Scientist: What surface does this 94-residue minibinder cover on its target, the peptidyl-prolyl cis-trans isomerase from Rhodohalobacter sp. SW132?

Target sequence: MPDWDRLHALGTRPHWRLETSRGVVEVRLDPLTAPFTVSSIDSLTRAGAYEGAAFHRVVRNFVVQGGDFDRRDGFGGPDYRIPTEPSTRSFERGSVGIASSGTDTEGGQFYFMHIWAPHLDGSYTRFGEVVRGMDVVDKLRIGDRVERASISVR

Starting binder: SELERLKERYERAWARLFSLLERTRQNPKAKRHAIIAMKNFVAAQDAIALIERRSRNPKRLLTKKERERLLRFIKRSLKRMEKHIDKVAEYLSQ

Colleague: Two binder helices cover a largely hydrophobic patch formed by the target's V59, F62, I115, W116 and P118, along with its polar R57, R60, N61, E92 and H119. All structures and effects on binding here are computed predictions, presumably reasonable guesses, but not measurements.

Scientist: In which direction does binding move with L to K at position 21 and F to L at position 41?

Colleague: Predicted binding deteriorates, so the starting binder remains the template, our best design so far. In the first helix, L21 rests against the target's I115, W116 and P118, whereas lysine only hydrogen-bonds to the W116 backbone. In the second helix, leucine at 41 keeps target F62 but loses V59. Other contacts disappear too, including binder Q45's hydrogen bond to target R57. Reduced hydrophobic coverage is a likely cause, though neither edit is isolated.

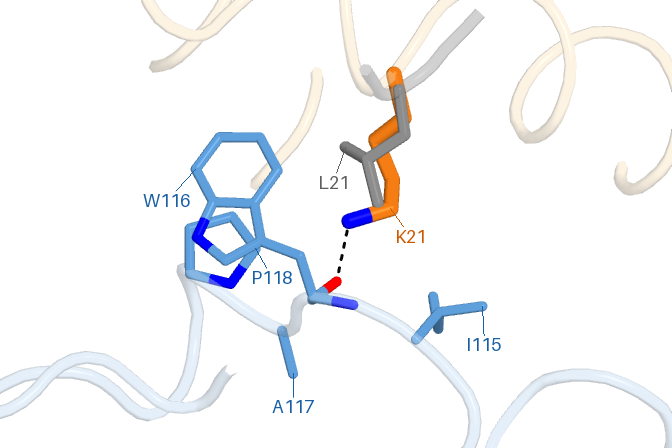
L to K at position 21, with the old side chain gray, the new one orange, and target I115, W116, A117 and P118 blue. The close-ups each come from a single predicted structure, whose polar contacts are dashed; a bond that most other predictions lack is treated as absent in the text.

Scientist: Would T to W at position 24 with K to I at position 31 bind better or worse than the template?

Colleague: Far worse, by prediction. Binder T24 just grazes target W116, while K31 lies against it. The variant has no reliably modelled pose, so crowding around that tryptophan is only a possible explanation.

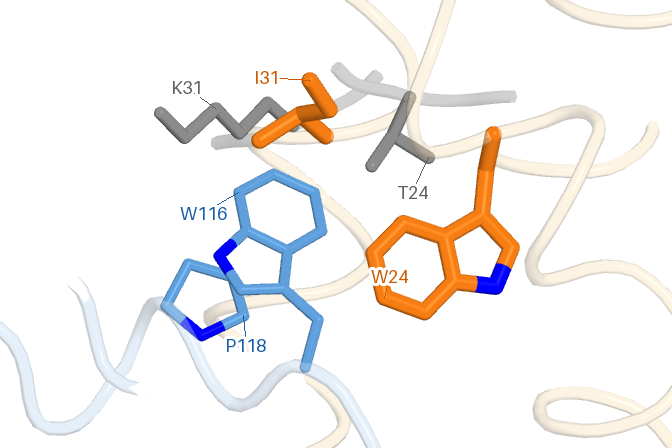
T to W at position 24 and K to I at position 31, beside target W116 and P118.

Scientist: What would you anticipate from Q to W at position 45?

Colleague: A predicted improvement, and this becomes the template. Glutamine in the second helix hydrogen-bonds to target R57 and touches V59; tryptophan lies against both. Its broad ring may more than repay the lost hydrogen bond, even though binder M38 loses target P118 and binder R53 loses target F75.

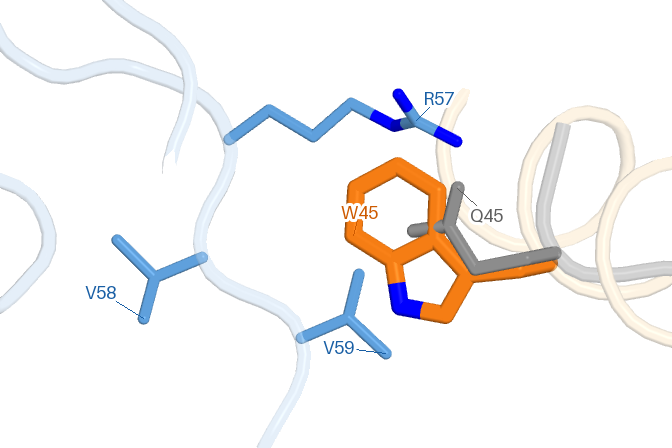
Q to W at position 45, with target R57, V58 and V59.

Scientist: How does D to W at position 46 affect binding strength?

Colleague: Predicted strength falls sharply. The binder's aspartate forms a salt bridge with target R57, and with tryptophan no dependable pose emerges. Losing the negative charge, adding bulk, or both could be responsible.

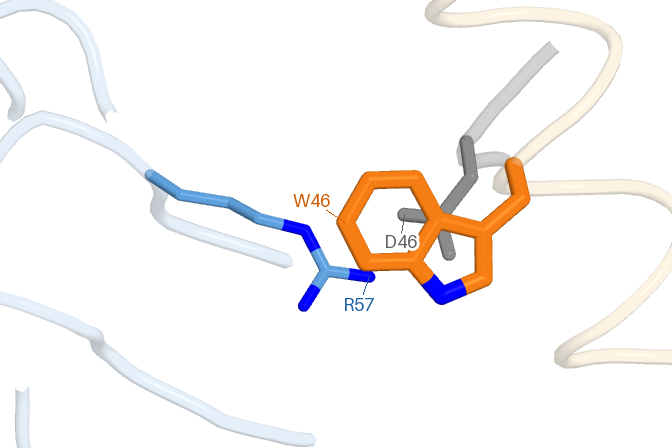
D to W at position 46, beside target R57.

Scientist: Is W to K at position 14 bad news for binding?

Colleague: No, the prediction is good news, and the edit joins the template. In the first helix, tryptophan touches target N61 and F62 and hydrogen-bonds to the R60 backbone. Lysine keeps only the hydrogen bond and sits near that arginine's like charge. Meanwhile, binder F18 gains target F62, and binder L21 loses target I115. Repacking may help, but the contacts do not clearly explain the gain.

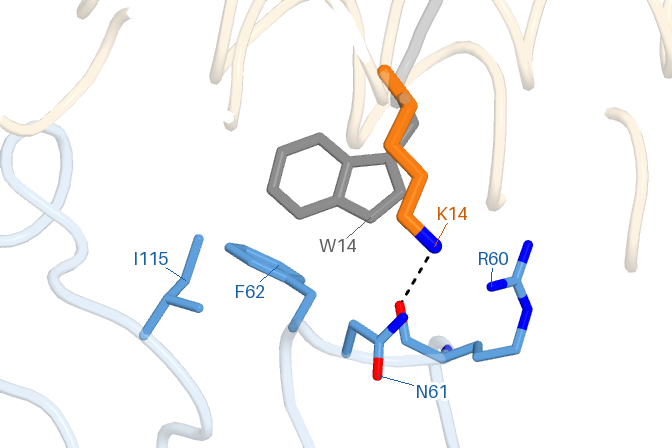
W to K at position 14, with target R60, N61, F62 and I115.

Scientist: Does R to D at position 25 compromise binding relative to the template?

Colleague: Yes, severely, in the prediction. This first-helix arginine forms a salt bridge with target E92 and leans on W116. The variant cannot be placed with confidence. Aspartate presumably faces the glutamate with a repelling charge and offers the tryptophan less surface.

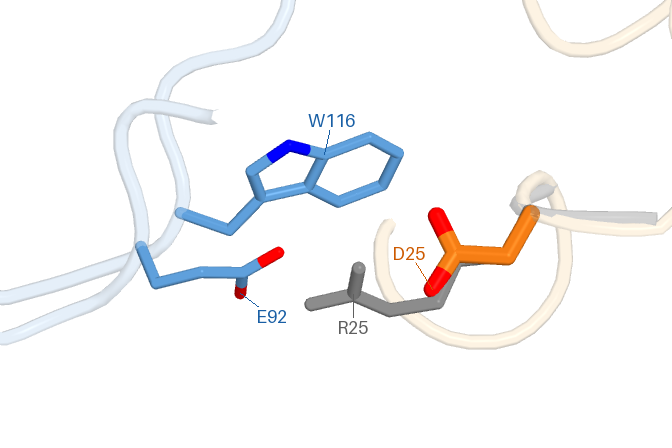
R to D at position 25, with the variant laid onto the earlier pose beside target E92 and W116.

Scientist: Which way does binding go with R to Y at position 25 and K to E at position 31?

Colleague: It is predicted to deteriorate greatly. Both original residues touch target W116, and the arginine also pairs with E92. The variant adopts a different pose, with Y25 against target T12 and L32, and E31 touching and hydrogen-bonding to target H8. This suggests that the original pair helps position the binder.

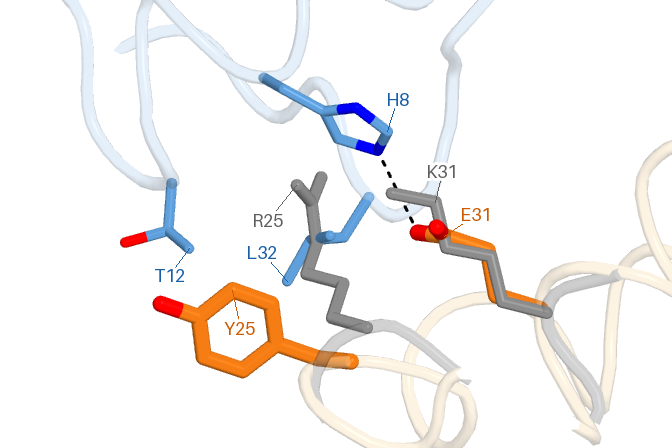
R to Y at position 25 and K to E at position 31, with the old binder laid onto the new pose near target H8, T12 and L32.

Scientist: Would the variant with M to S at position 38 bind better or worse?

Colleague: Worse than the template, as modelled. From the second helix, methionine reaches target F62 and H119; serine reaches only H119. Binder L21 regains target I115, but that apparently cannot replace a long, nonpolar side chain against the phenylalanine.

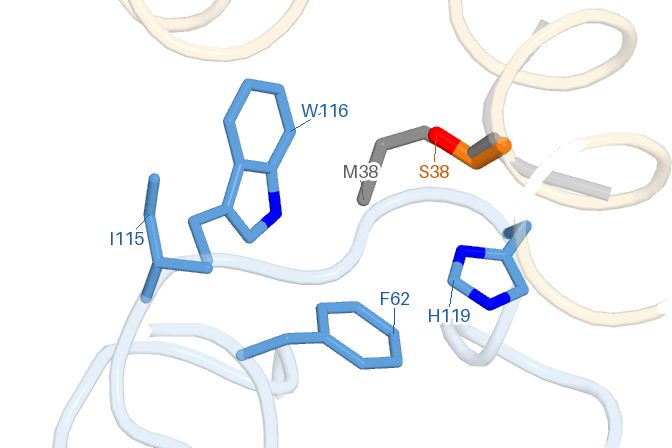
M to S at position 38, with target F62, I115, W116 and H119.

Scientist: What do you expect from W to H at position 45 with L to E at position 50?

Colleague: An improvement in predicted binding, and both edits enter the template. Tryptophan at this stage touches target R57, V58 and V59, while histidine keeps only V59. Farther along the second helix, position 50 makes no consistent target contact with either side chain. The contacts leave the gain unexplained, and neither edit can take the credit alone.

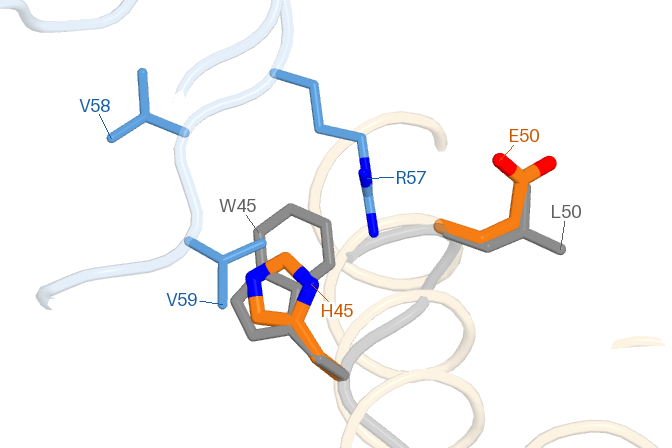
W to H at position 45 and L to E at position 50, with target R57, V58 and V59.

Scientist: What is the impact of E to L at position 22 with D to Q at position 46?

Colleague: Computed binding strength drops steeply. In the first helix, leucine settles against target W116, which glutamate only brushes. Glutamine at 46, however, loses the salt bridge to target R57 and finds no lasting replacement. That loss is the likelier cause, given the result with tryptophan at 46, though the leucine could contribute.

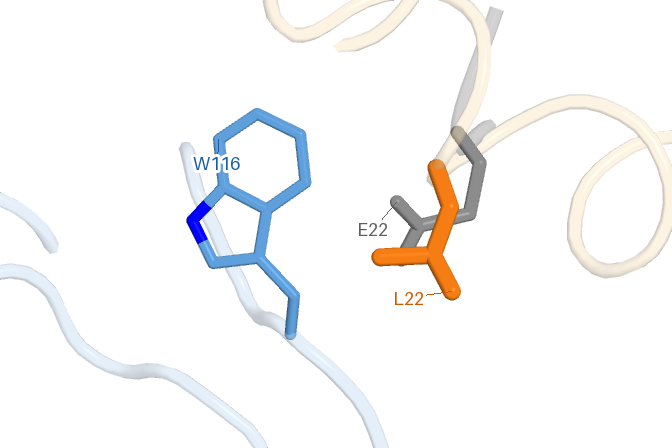
E to L at position 22, beside target W116.

Scientist: Is R to V at position 25 bad news?

Colleague: Yes, binding is predicted to weaken. Valine still touches target W116 but cannot pair with E92. Binder L21 and M38 regain target I115 and P118, respectively, yet the variant falls short, suggesting that arginine's charge matters beyond its packing.

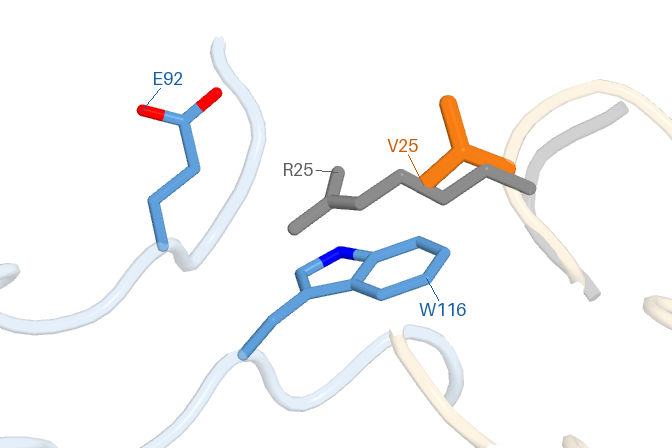
R to V at position 25, with target E92 and W116.

Scientist: Does I to Q at position 35 with H to I at position 45 compromise binding?

Colleague: No, its predicted binding roughly matches the template, which stays unchanged. In the second helix, glutamine preserves isoleucine's contacts with target P118 and H119 and adds a hydrogen bond to the P118 backbone. At 45, isoleucine touches target V59 as histidine does. Both positions seem tolerant when packing survives, although opposing effects could cancel.

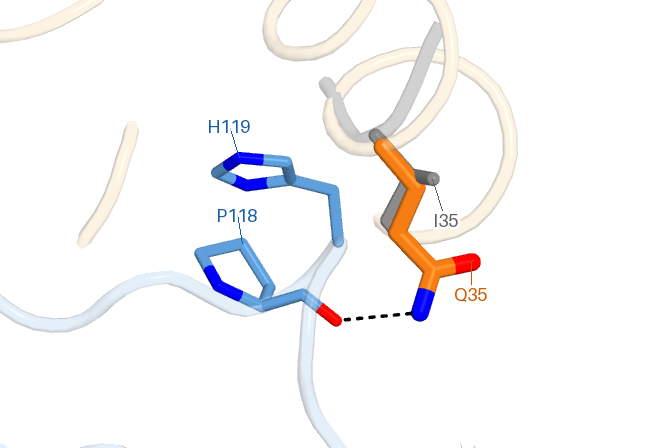
I to Q at position 35, beside target P118 and H119.

Scientist: In which direction does binding move with R to P at position 25 and F to V at position 41?

Colleague: Sharply downward, in the prediction. Proline keeps contact with target W116 but loses the salt bridge to E92, and it may distort the first helix. Valine at 41 no longer holds target V59 or F62, both covered by the phenylalanine ring. Binder L21 and T24 pick up target I115 and W116, respectively, and binder K31 gains a salt bridge to target D121, but these apparently cannot compensate. Either edit, or both, could drive the decline.

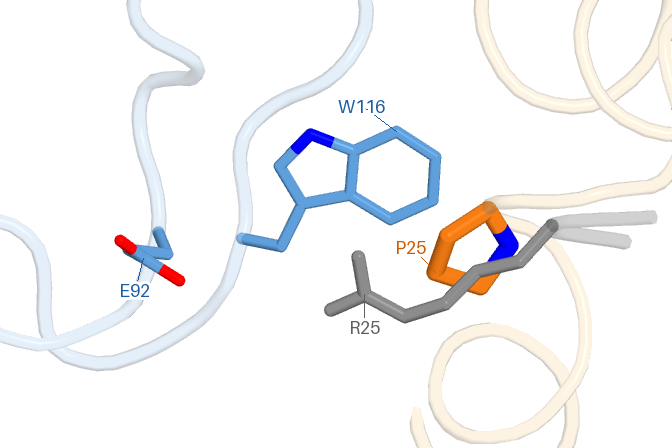
R to P at position 25, with target E92 and W116.

Scientist: Would the variant with I to V at position 35 bind better or worse than the template?

Colleague: Neither; it is predicted to bind about the same, so the template keeps isoleucine. Valine is one carbon smaller but still meets target P118 and H119, which suggests that the extra carbon adds little.

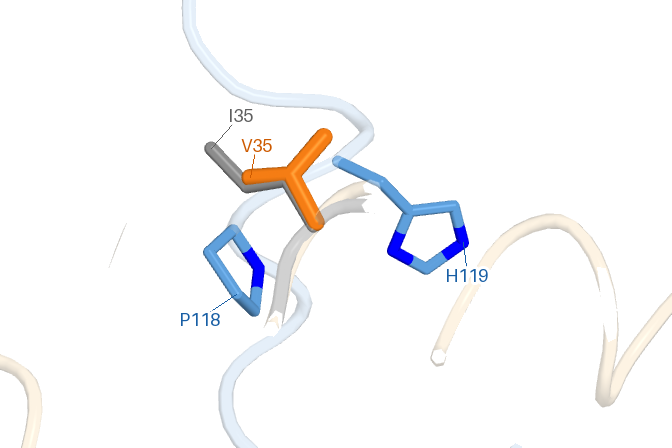
I to V at position 35, beside target P118 and H119.

Scientist: What outcome would you anticipate from L to P at position 21?

Colleague: A large decline in predicted binding. Leucine sits against target W116 and P118, while proline makes no lasting contact. In the other helix, binder M38 loses target F62 and binder F41 loses target V59. Proline lacks the backbone hydrogen that helical hydrogen bonds need, so it may bend the first helix and unsettle the wider interface.

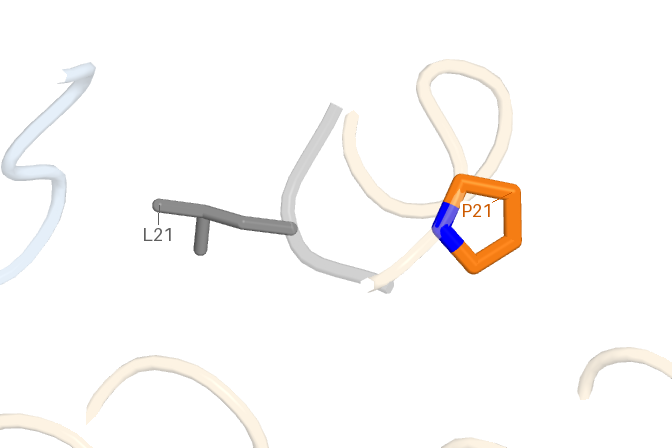
L to P at position 21, with the old binder laid onto the new pose and no target residue near enough to be drawn.

Scientist: How do E to V at position 11 and E to D at position 22 affect binding strength?

Colleague: Modelled strength decreases. In the first helix, E11 forms a salt bridge with target R60, whereas valine has no consistent partner. Binder K14 also stops sitting close to that arginine's charge. At 22, either acid only skims target W116, so the lost salt bridge is the more plausible cause, though the edits are not separated.

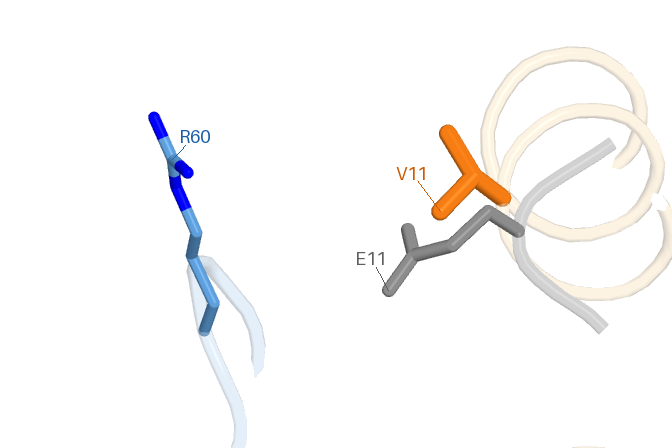
E to V at position 11, beside target R60.

Scientist: Is K to A at position 39 bad news for binding?

Colleague: Yes, the prediction is very bad news. This second-helix lysine lies against target H119, which alanine hardly reaches. The long side chain probably helps cover the histidine ring, although that contact alone does not obviously explain so large a drop.

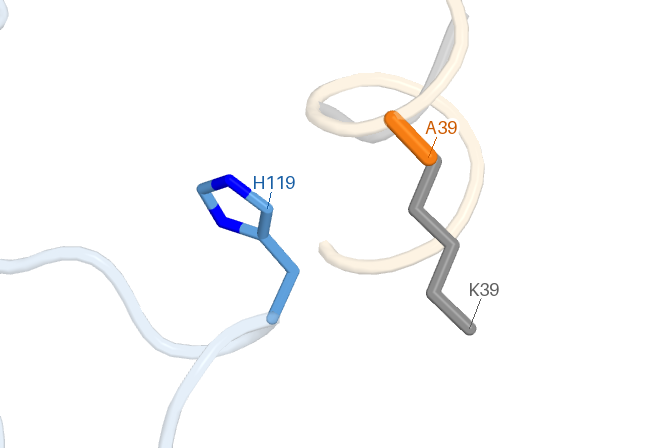
K to A at position 39, beside target H119.

Scientist: Which design is best overall?

Colleague: The template that differs from the start by W to K at position 14, Q to H at position 45 by way of tryptophan, and L to E at position 50. It is predicted to bind far better than the starting binder, and its interface is modelled with confidence.

Final binder: SELERLKERYERAKARLFSLLERTRQNPKAKRHAIIAMKNFVAAHDAIAEIERRSRNPKRLLTKKERERLLRFIKRSLKRMEKHIDKVAEYLSQ

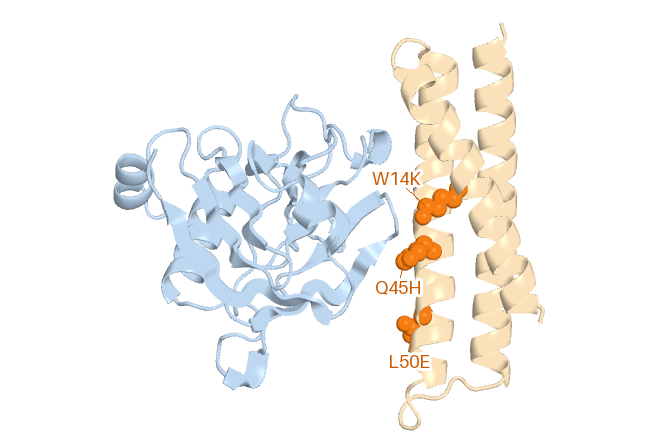
The whole final complex, with the target pale blue, the binder pale orange, and the side chains that differ from the start as orange spheres.

Scientist: What does this target want from a binder?

Colleague: The predictions favor a nonpolar center flanked by complementary charges. Binder F18, L21, M38, F41 and V42 together cover target V59, F62, I115, W116 and P118, with sizeable hydrophobic side chains apparently preferred at 21, 38 and 41. Around them, the favored pairings are arginine at 25 with target E92, aspartate at 46 with target R57 and, less certainly, glutamate at 11 with target R60. Lysine is favored at 39 against target H119, and probably at 31 against target W116, though 31 changes only alongside other edits.

There is more freedom at 35 and 45, where several side chains serve while keeping contact with the target, and at 14, where lysine is preferred to tryptophan. The predictions argue against removing the salt bridges, shortening the side chains at 38, 39 or 41, and putting proline into the first helix. More contacts do not necessarily mean better predicted binding, and new ones elsewhere do not rescue the variants that give up these anchors.